Designing a minibinder against a bacterial acyl-CoA thioesterase

The target was the multifunctional acyl-CoA thioesterase I, protease I and lysophospholipase L1 from Bacillota.

Its sequence was: MIFKHMDRIVFAGDSVTDMESAQPVGEGLFENVGKSYVRIVENMLSAFYPEVYIRVTNSGISGNTSRDLLQRFDRDVVSLNPDWVSICIGINDVWRQFDSPAMPDVQVSPEEYRSNVEQMILSVKDNVKGVFLMTPYYMEPNAEDWMRKRMDTYGAICRELAEKYGCCFIDLQAVFNDYFQYRHSSYIAWDRIHPNQIGATVIARAFLEKCGFDYNHRPGEE

The starting design was this 64-residue minibinder: SIKEELESIKSELMAIFYGAAREIKYLEDQGYTNKSPEIKELDKMQKEAFSKIVAVNYELDLLN

Structure prediction before any mutation:
């Protein structure tokens, strides 16, 4: 497991990350990480690795595009002095093209998305132990669906940037596509995007696998 | 107004979209699979509703 004692992990994203996290970012009383996959990651790390104090911060804000996240990234991520940063953004960059299709000013093009995500990676990469880059996704197994195809374009940008900068890459589209071999997306989400707790657990499992999480870890029995 | 009529149509399409999702989940809880004809038909209905929602969103944007 890659995290060390007292490491701070900051999760940056949108509604998929936020899910009732405390505001402003980094503030609040008990239970400040919300109810998303971030909460499940914190629960698993803290329950299985109590000898490794890991500080989890949820910096998700519902509705954010990559443009919105970039504008607040210094305040809500960089200023927290993280040891690790996880970025999951782009669902709204694509979704604005479907819920506001004739309003280009609220949309984020693939070119702008690449620039925004690249700038966020560059702002932290020399000061952190690693960056996780998680793709946006649409819970549709047919790759020819026009929203799924558009989402895949943004996911490909994430893959390219993760390769360029040595990020820990998590392909959430592939993770969900594997799940959909067994169950329709309606089992884990109402709108093919916002997961229930089962879908949040699928995301959390994918993240924990990249961290080298050991389900057989027994603290105090080295 | 045309805007109010489009918003009403969008609301009906959204009800079809989320209603299909709910019915699919109910059938899965009863042991139906994603290969079942019943679930495939509901999935098709949901996607058709989504395509119509996008078209309505386009028309609503032009009115703003």

The site on the target was a mixture of helices and loops. One part, around His184, Tyr187 and Trp190, met the binder's first helix. The binder's second helix passed the target's charged Glu140 and Arg192, crossed Phe98 and Met147, and reached the loop from Ser100 to Met103.

Each round made one mutation in the parent sequence, meaning the best design up to that point. All the structures and outcomes came from a structure prediction model, and none was tested by experiment.

The first round changed the binder's lysine 25 to glutamate. This first-helix lysine lay against the target's Tyr187. The mutation was predicted to weaken binding and was dropped. The variant could not be placed with confidence, but a shorter, negative side chain was probably a poorer partner for the aromatic ring.

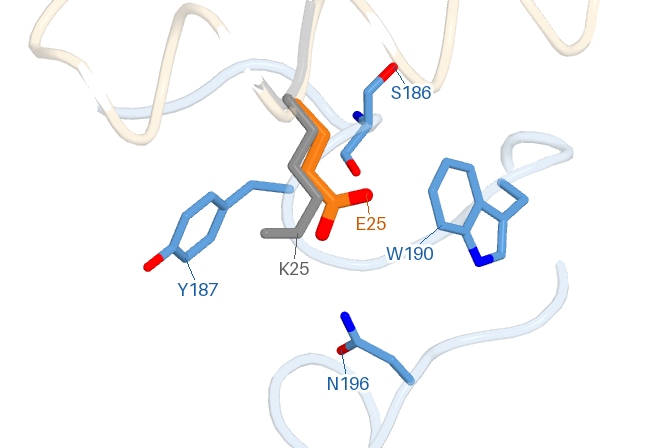
Lysine 25 (gray) to glutamate (orange), laid onto the parent's pose, with target residues Ser186, Tyr187, Trp190 and Asn196 in blue. These views use one predicted model apiece and draw its polar contacts as dashes; only those that persist from model to model count as bonds in the text.

Round two took lysine 47 to tyrosine in the second helix, where the lysine formed a salt bridge with the target's Glu140. Predicted binding weakened sharply, and the lysine stayed. No reliable pose emerged, though losing the positive charge opposite the glutamate was a likely cause.

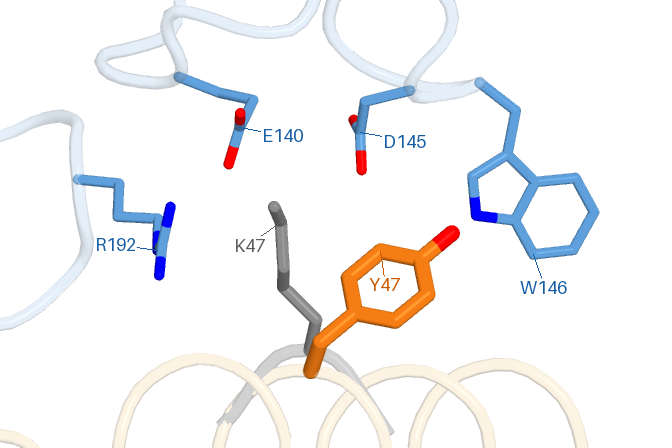
Lysine 47 to tyrosine, overlaid on the parent's pose, with target residues Glu140, Asp145, Trp146 and Arg192.

In round three the mutation was tyrosine 18 to lysine. From the first helix, the tyrosine rested on the target's Trp190 and Asp191. This change was predicted to weaken binding and was set aside. The new contacts were uncertain. Lysine might in principle have paired with the aspartate, but a broad ring against the tryptophan seemed to be worth more.

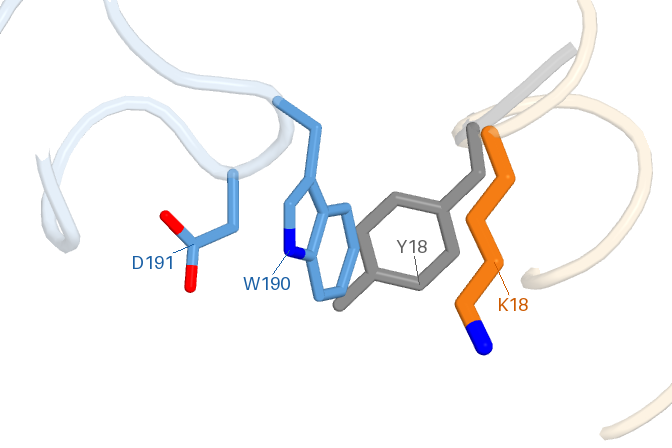
Tyrosine 18 to lysine, beside the target's Trp190 and Asp191.

Round four changed lysine 47 to phenylalanine, again replacing the binder's salt-bridge partner for the target's Glu140. The model predicted much weaker binding, so the parent sequence stood. As with tyrosine, there was no dependable pose. Both rings removed the charge, which suggested that aromatic bulk could not stand in for the ion pair.

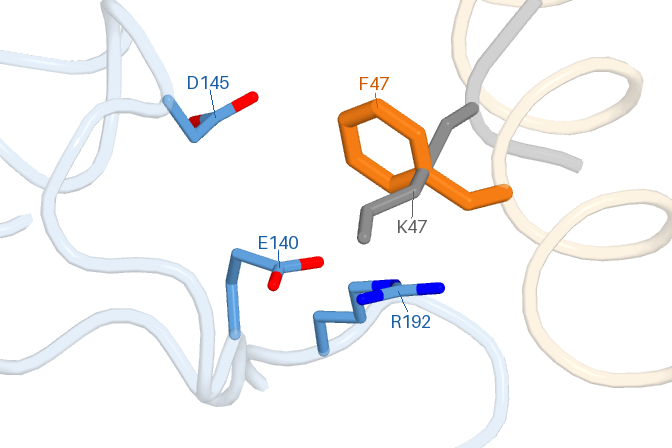
Lysine 47 to phenylalanine, with the target's Glu140, Asp145 and Arg192.

Round five turned aspartate 43 to leucine. This second-helix aspartate sat against the target's His184, hydrogen-bonded to it and formed a salt bridge with Arg192, although it also lay near the like charge of Glu140. The mutation was predicted to weaken binding greatly and was discarded. The binder's placement became uncertain. Presumably the lost polar interactions outweighed any relief from repulsion.

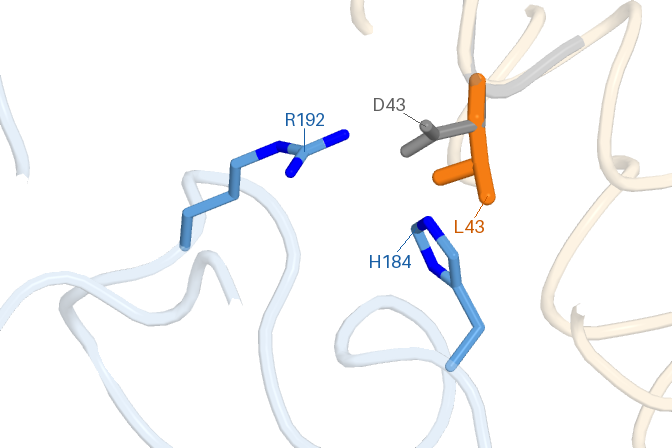
Aspartate 43 to leucine, superimposed on the parent's pose, with the target's His184 and Arg192.

Round six changed aspartate 61 to asparagine, near the end of the second helix. The aspartate nestled against the target's Ser100, Ala102 and Met103 and hydrogen-bonded to the backbone of Ala102. A large weakening of binding was predicted, and the aspartate was retained. The variant had no trustworthy pose. Asparagine is nearly the same shape, so the charge or the hydrogen-bond-accepting oxygens of the carboxylate may have mattered.

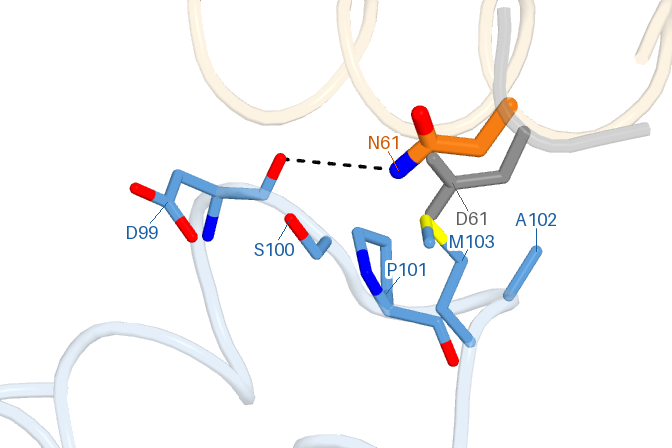
Aspartate 61 to asparagine, alongside target residues Asp99 through Met103.

Next door, round seven took leucine 62 to glutamine. The leucine only grazed the target's Ala102. Binding was predicted to weaken, and the mutation was left behind. The model did not settle on a pose, and so faint an original contact did little to explain the result.

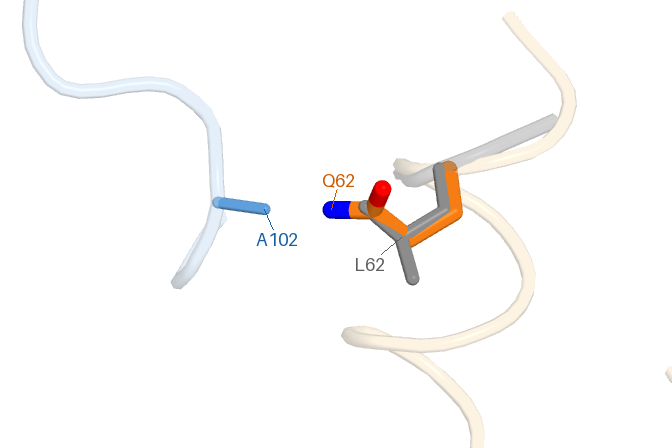
Leucine 62 to glutamine, near the target's Ala102.

Round eight changed glutamate 28 to histidine in the first helix. The glutamate touched the target's His184 and Tyr187 and hydrogen-bonded to the His184 backbone. This mutation was predicted to strengthen binding, and the variant became the parent sequence. The histidine kept that backbone bond and packed against the target's Arg183 and Tyr187, while the binder's Asn34 gained its own bond to the His184 backbone. A flat ring that could both pack and hydrogen-bond probably suited this spot.

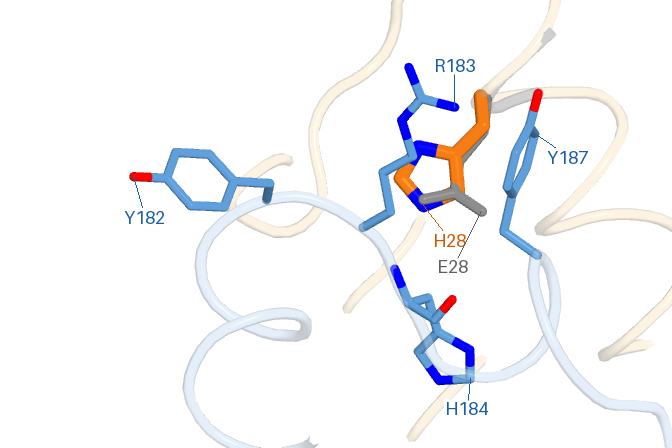
Glutamate 28 to histidine, among the target's Tyr182, Arg183, His184 and Tyr187.

In round nine it was aspartate 61 to leucine, at the binder position that lay against the target's loop and bonded to the Ala102 backbone. The prediction was for far weaker binding, and the parent sequence was kept. No convincing pose was found. Leucine's side chain cannot hydrogen-bond, and hydrophobic contact apparently did not replace the carboxylate.

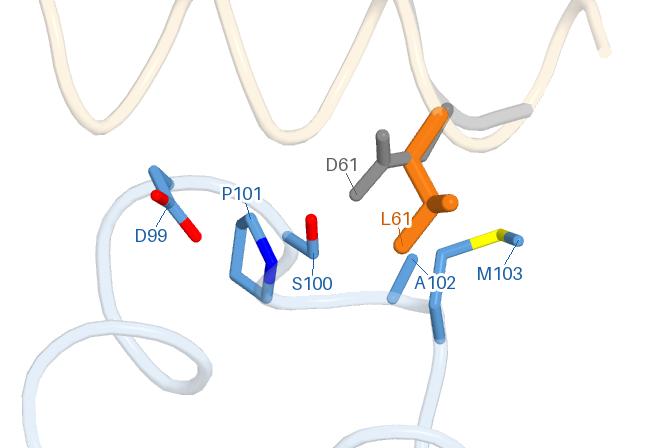
Aspartate 61 to leucine, laid onto the parent's pose, with target residues Asp99 through Met103.

Round ten changed asparagine 34 to leucine, in the loop between the binder's helices. The asparagine hydrogen-bonded to the target's backbone at Phe180 and His184 and leaned on Arg183 and His184. Predicted binding strengthened, so the leucine was carried forward with His28. It lay along the target's Tyr182, Arg183 and His184. Elsewhere, binder Asp29 gained a hydrogen bond to target Tyr187 and binder Phe50 reached target Trp95, while binder Ile39 lost contact with His184. Nonpolar packing, perhaps with a small resettling of the binder, seemed to more than repay the lost backbone bonds.

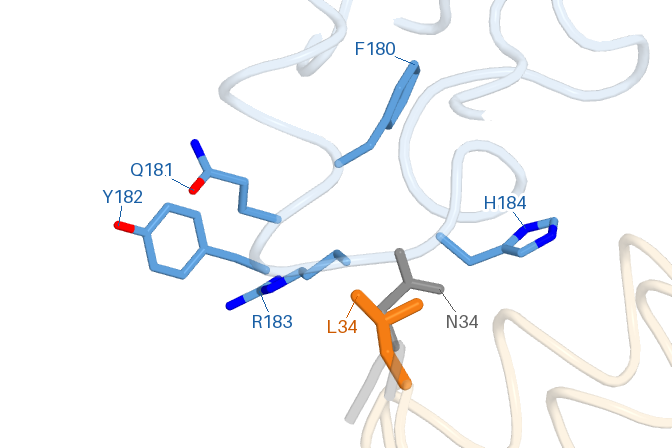
Asparagine 34 to leucine, with the target stretch from Phe180 to His184.

Round eleven took glutamine 46 to glutamate in the second helix, where the glutamine hydrogen-bonded to the target's Arg192. Predicted binding was essentially unchanged, and the glutamine stayed. The glutamate made a salt bridge with that arginine, but the binder's Tyr18 lost its contact with the target's Asp191. These effects may have cancelled, or the new charge may have added little to an existing hydrogen bond.

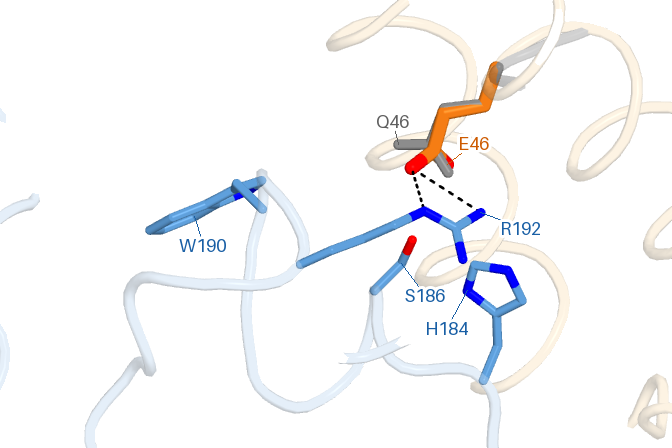
Glutamine 46 to glutamate, with the target's His184, Ser186, Trp190 and Arg192.

Round twelve changed aspartate 43 to serine, replacing the binder residue that engaged the target's His184 and Arg192. It was predicted to weaken binding severely and was not kept. The complex could not be modelled with confidence. Since a small polar residue had now fared as poorly as leucine, the negative charge facing Arg192 looked like the important feature.

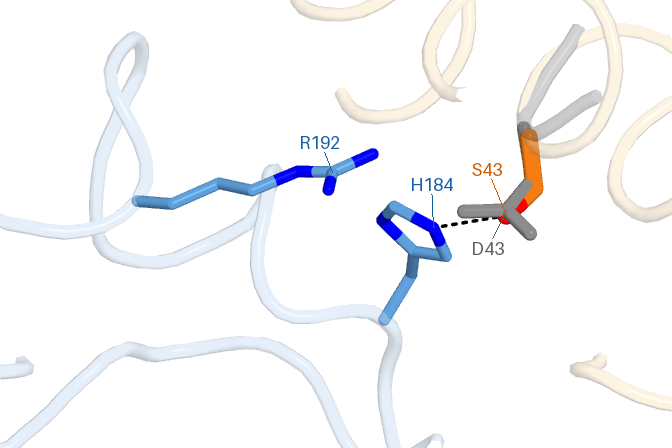
Aspartate 43 to serine, next to the target's His184 and Arg192.

The mutation in round thirteen was aspartate 61 to tryptophan, where the binder met the target's Ser100, Ala102 and Met103. Binding was predicted to be much weaker, leaving the parent sequence as it was. The ring's contacts could not be established. Crowding was possible, but the loss shared by asparagine, leucine and tryptophan was the carboxylate. With no salt bridge at this position, the contacts only partly explained that preference.

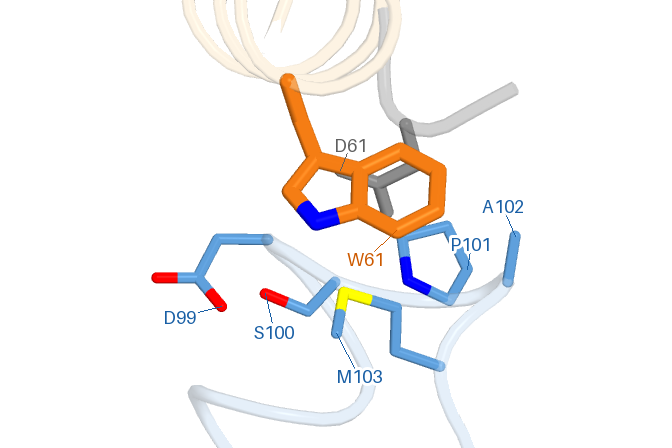
Aspartate 61 to tryptophan, beside target residues Asp99 through Met103.

Round fourteen changed valine 54 to alanine. The valine, in the second helix, pressed against the target's Phe98. The model predicted weaker binding, and valine was retained. Alanine only brushed the target's Phe98 and Pro101. Binder Ala21 gained packing against target Trp190, but binder Phe50 lost target Trp95, and binder Lys47 came near the like charge of target Arg192. Thinner hydrophobic cover over Phe98 was the simplest explanation.

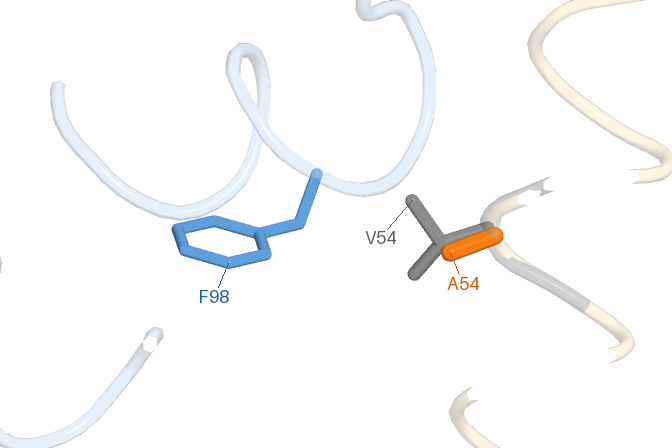
Valine 54 to alanine, opposite the target's Phe98.

Round fifteen took serine 51 to tyrosine, at a second-helix position that had no consistent contact with the target. The mutation was predicted to strengthen binding greatly, and it joined His28 and Leu34 in the parent sequence. The tyrosine packed against the target's Phe98, Asp145 and Trp146, and hydrogen-bonded to Asp145 and the backbone of Met147. Although the binder's Phe50 lost touch with the target's Trp95, the new ring probably gained much more by covering surface beyond serine's reach and giving its hydroxyl polar partners.

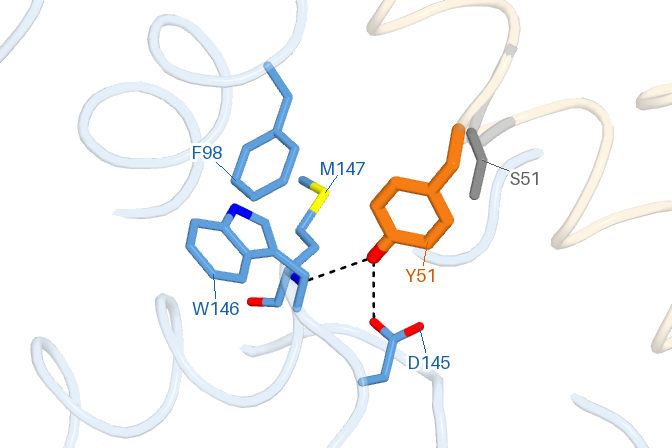
Serine 51 to tyrosine, with the target's Phe98, Asp145, Trp146 and Met147.

Round sixteen changed alanine 21 to lysine in the first helix. In the parent sequence, the alanine made only glancing contact with the target's Ser186 and Trp190. Predicted binding weakened, so the alanine remained. The lysine actually packed more fully against those residues, and the contacts alone did not account for the loss. Confining a long, charged side chain there may have been costly.

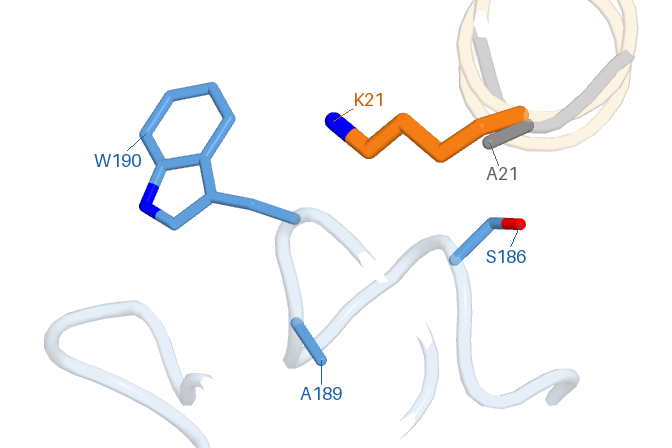
Alanine 21 to lysine, near the target's Ser186, Ala189 and Trp190.

Round seventeen turned asparagine 57 to glutamine. This second-helix asparagine hydrogen-bonded to the backbone of the target's Phe98 and lay against Asp99 and Pro101. Binding was predicted to stay about the same, and the mutation was not adopted. Glutamine kept the packing without the hydrogen bond, while the binder's Leu62 settled onto the target's Ala102, which may have made up the difference.

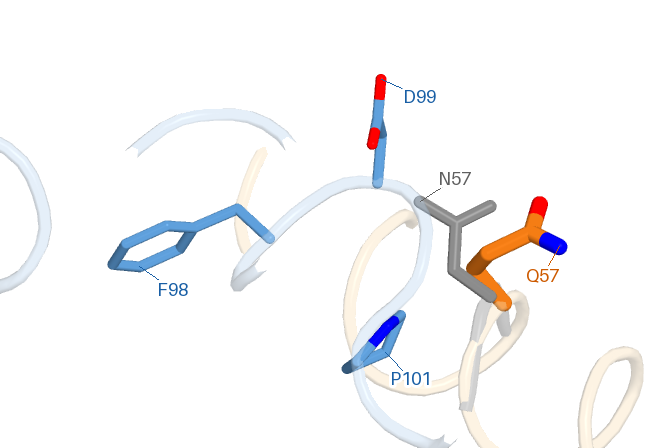
Asparagine 57 to glutamine, with the target's Phe98, Asp99 and Pro101.

The best design overall combined glutamate 28 to histidine, asparagine 34 to leucine and serine 51 to tyrosine. Its interface was modelled with confidence, and it was predicted to bind far more strongly than the starting design.

Its sequence was: SIKEELESIKSELMAIFYGAAREIKYLHDQGYTLKSPEIKELDKMQKEAFYKIVAVNYELDLLN

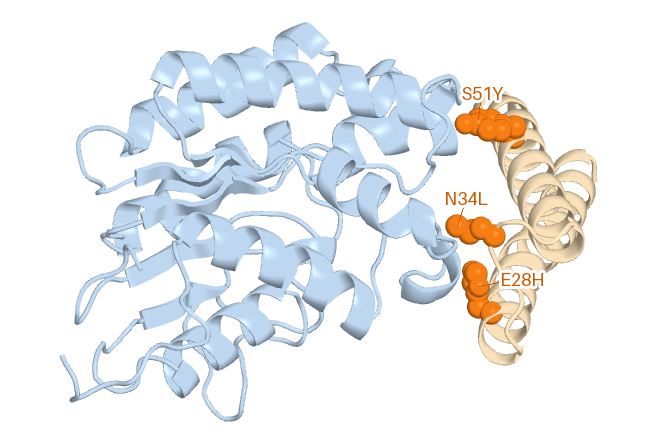
The whole final complex, with the target pale blue, the binder pale orange and the side chains that differ from the start as orange spheres.

So what did this target want from a binder? Around the target's Phe98, Asp145 and Trp146, the predictions favored tyrosine at binder position 51, which offered both a ring and a hydrogen-bonding tip and gave the largest gain. Beside it, they preferred valine to the smaller alanine at 54. Along the target's stretch from Gln181 to Tyr187, they favored histidine at binder position 28, a nonpolar leucine at 34 and lysine over glutamate at 25. Near the target's Trp190, they favored an aromatic residue at binder position 18 and a small one at 21.

The predictions also strongly favored keeping the binder's Asp43 facing the target's His184 and Arg192, its Lys47 facing Glu140, and its Asp61 against the loop at Ala102. Every neutral replacement tried at those positions brought a large loss in predicted binding. Lysine at binder position 18 or 21 and glutamine at 62 were also changes to avoid, whereas positions 46 and 57 each tolerated a close relative. Overall, the predictions favored a binder that left its charged anchors intact and added well-fitted packing around them.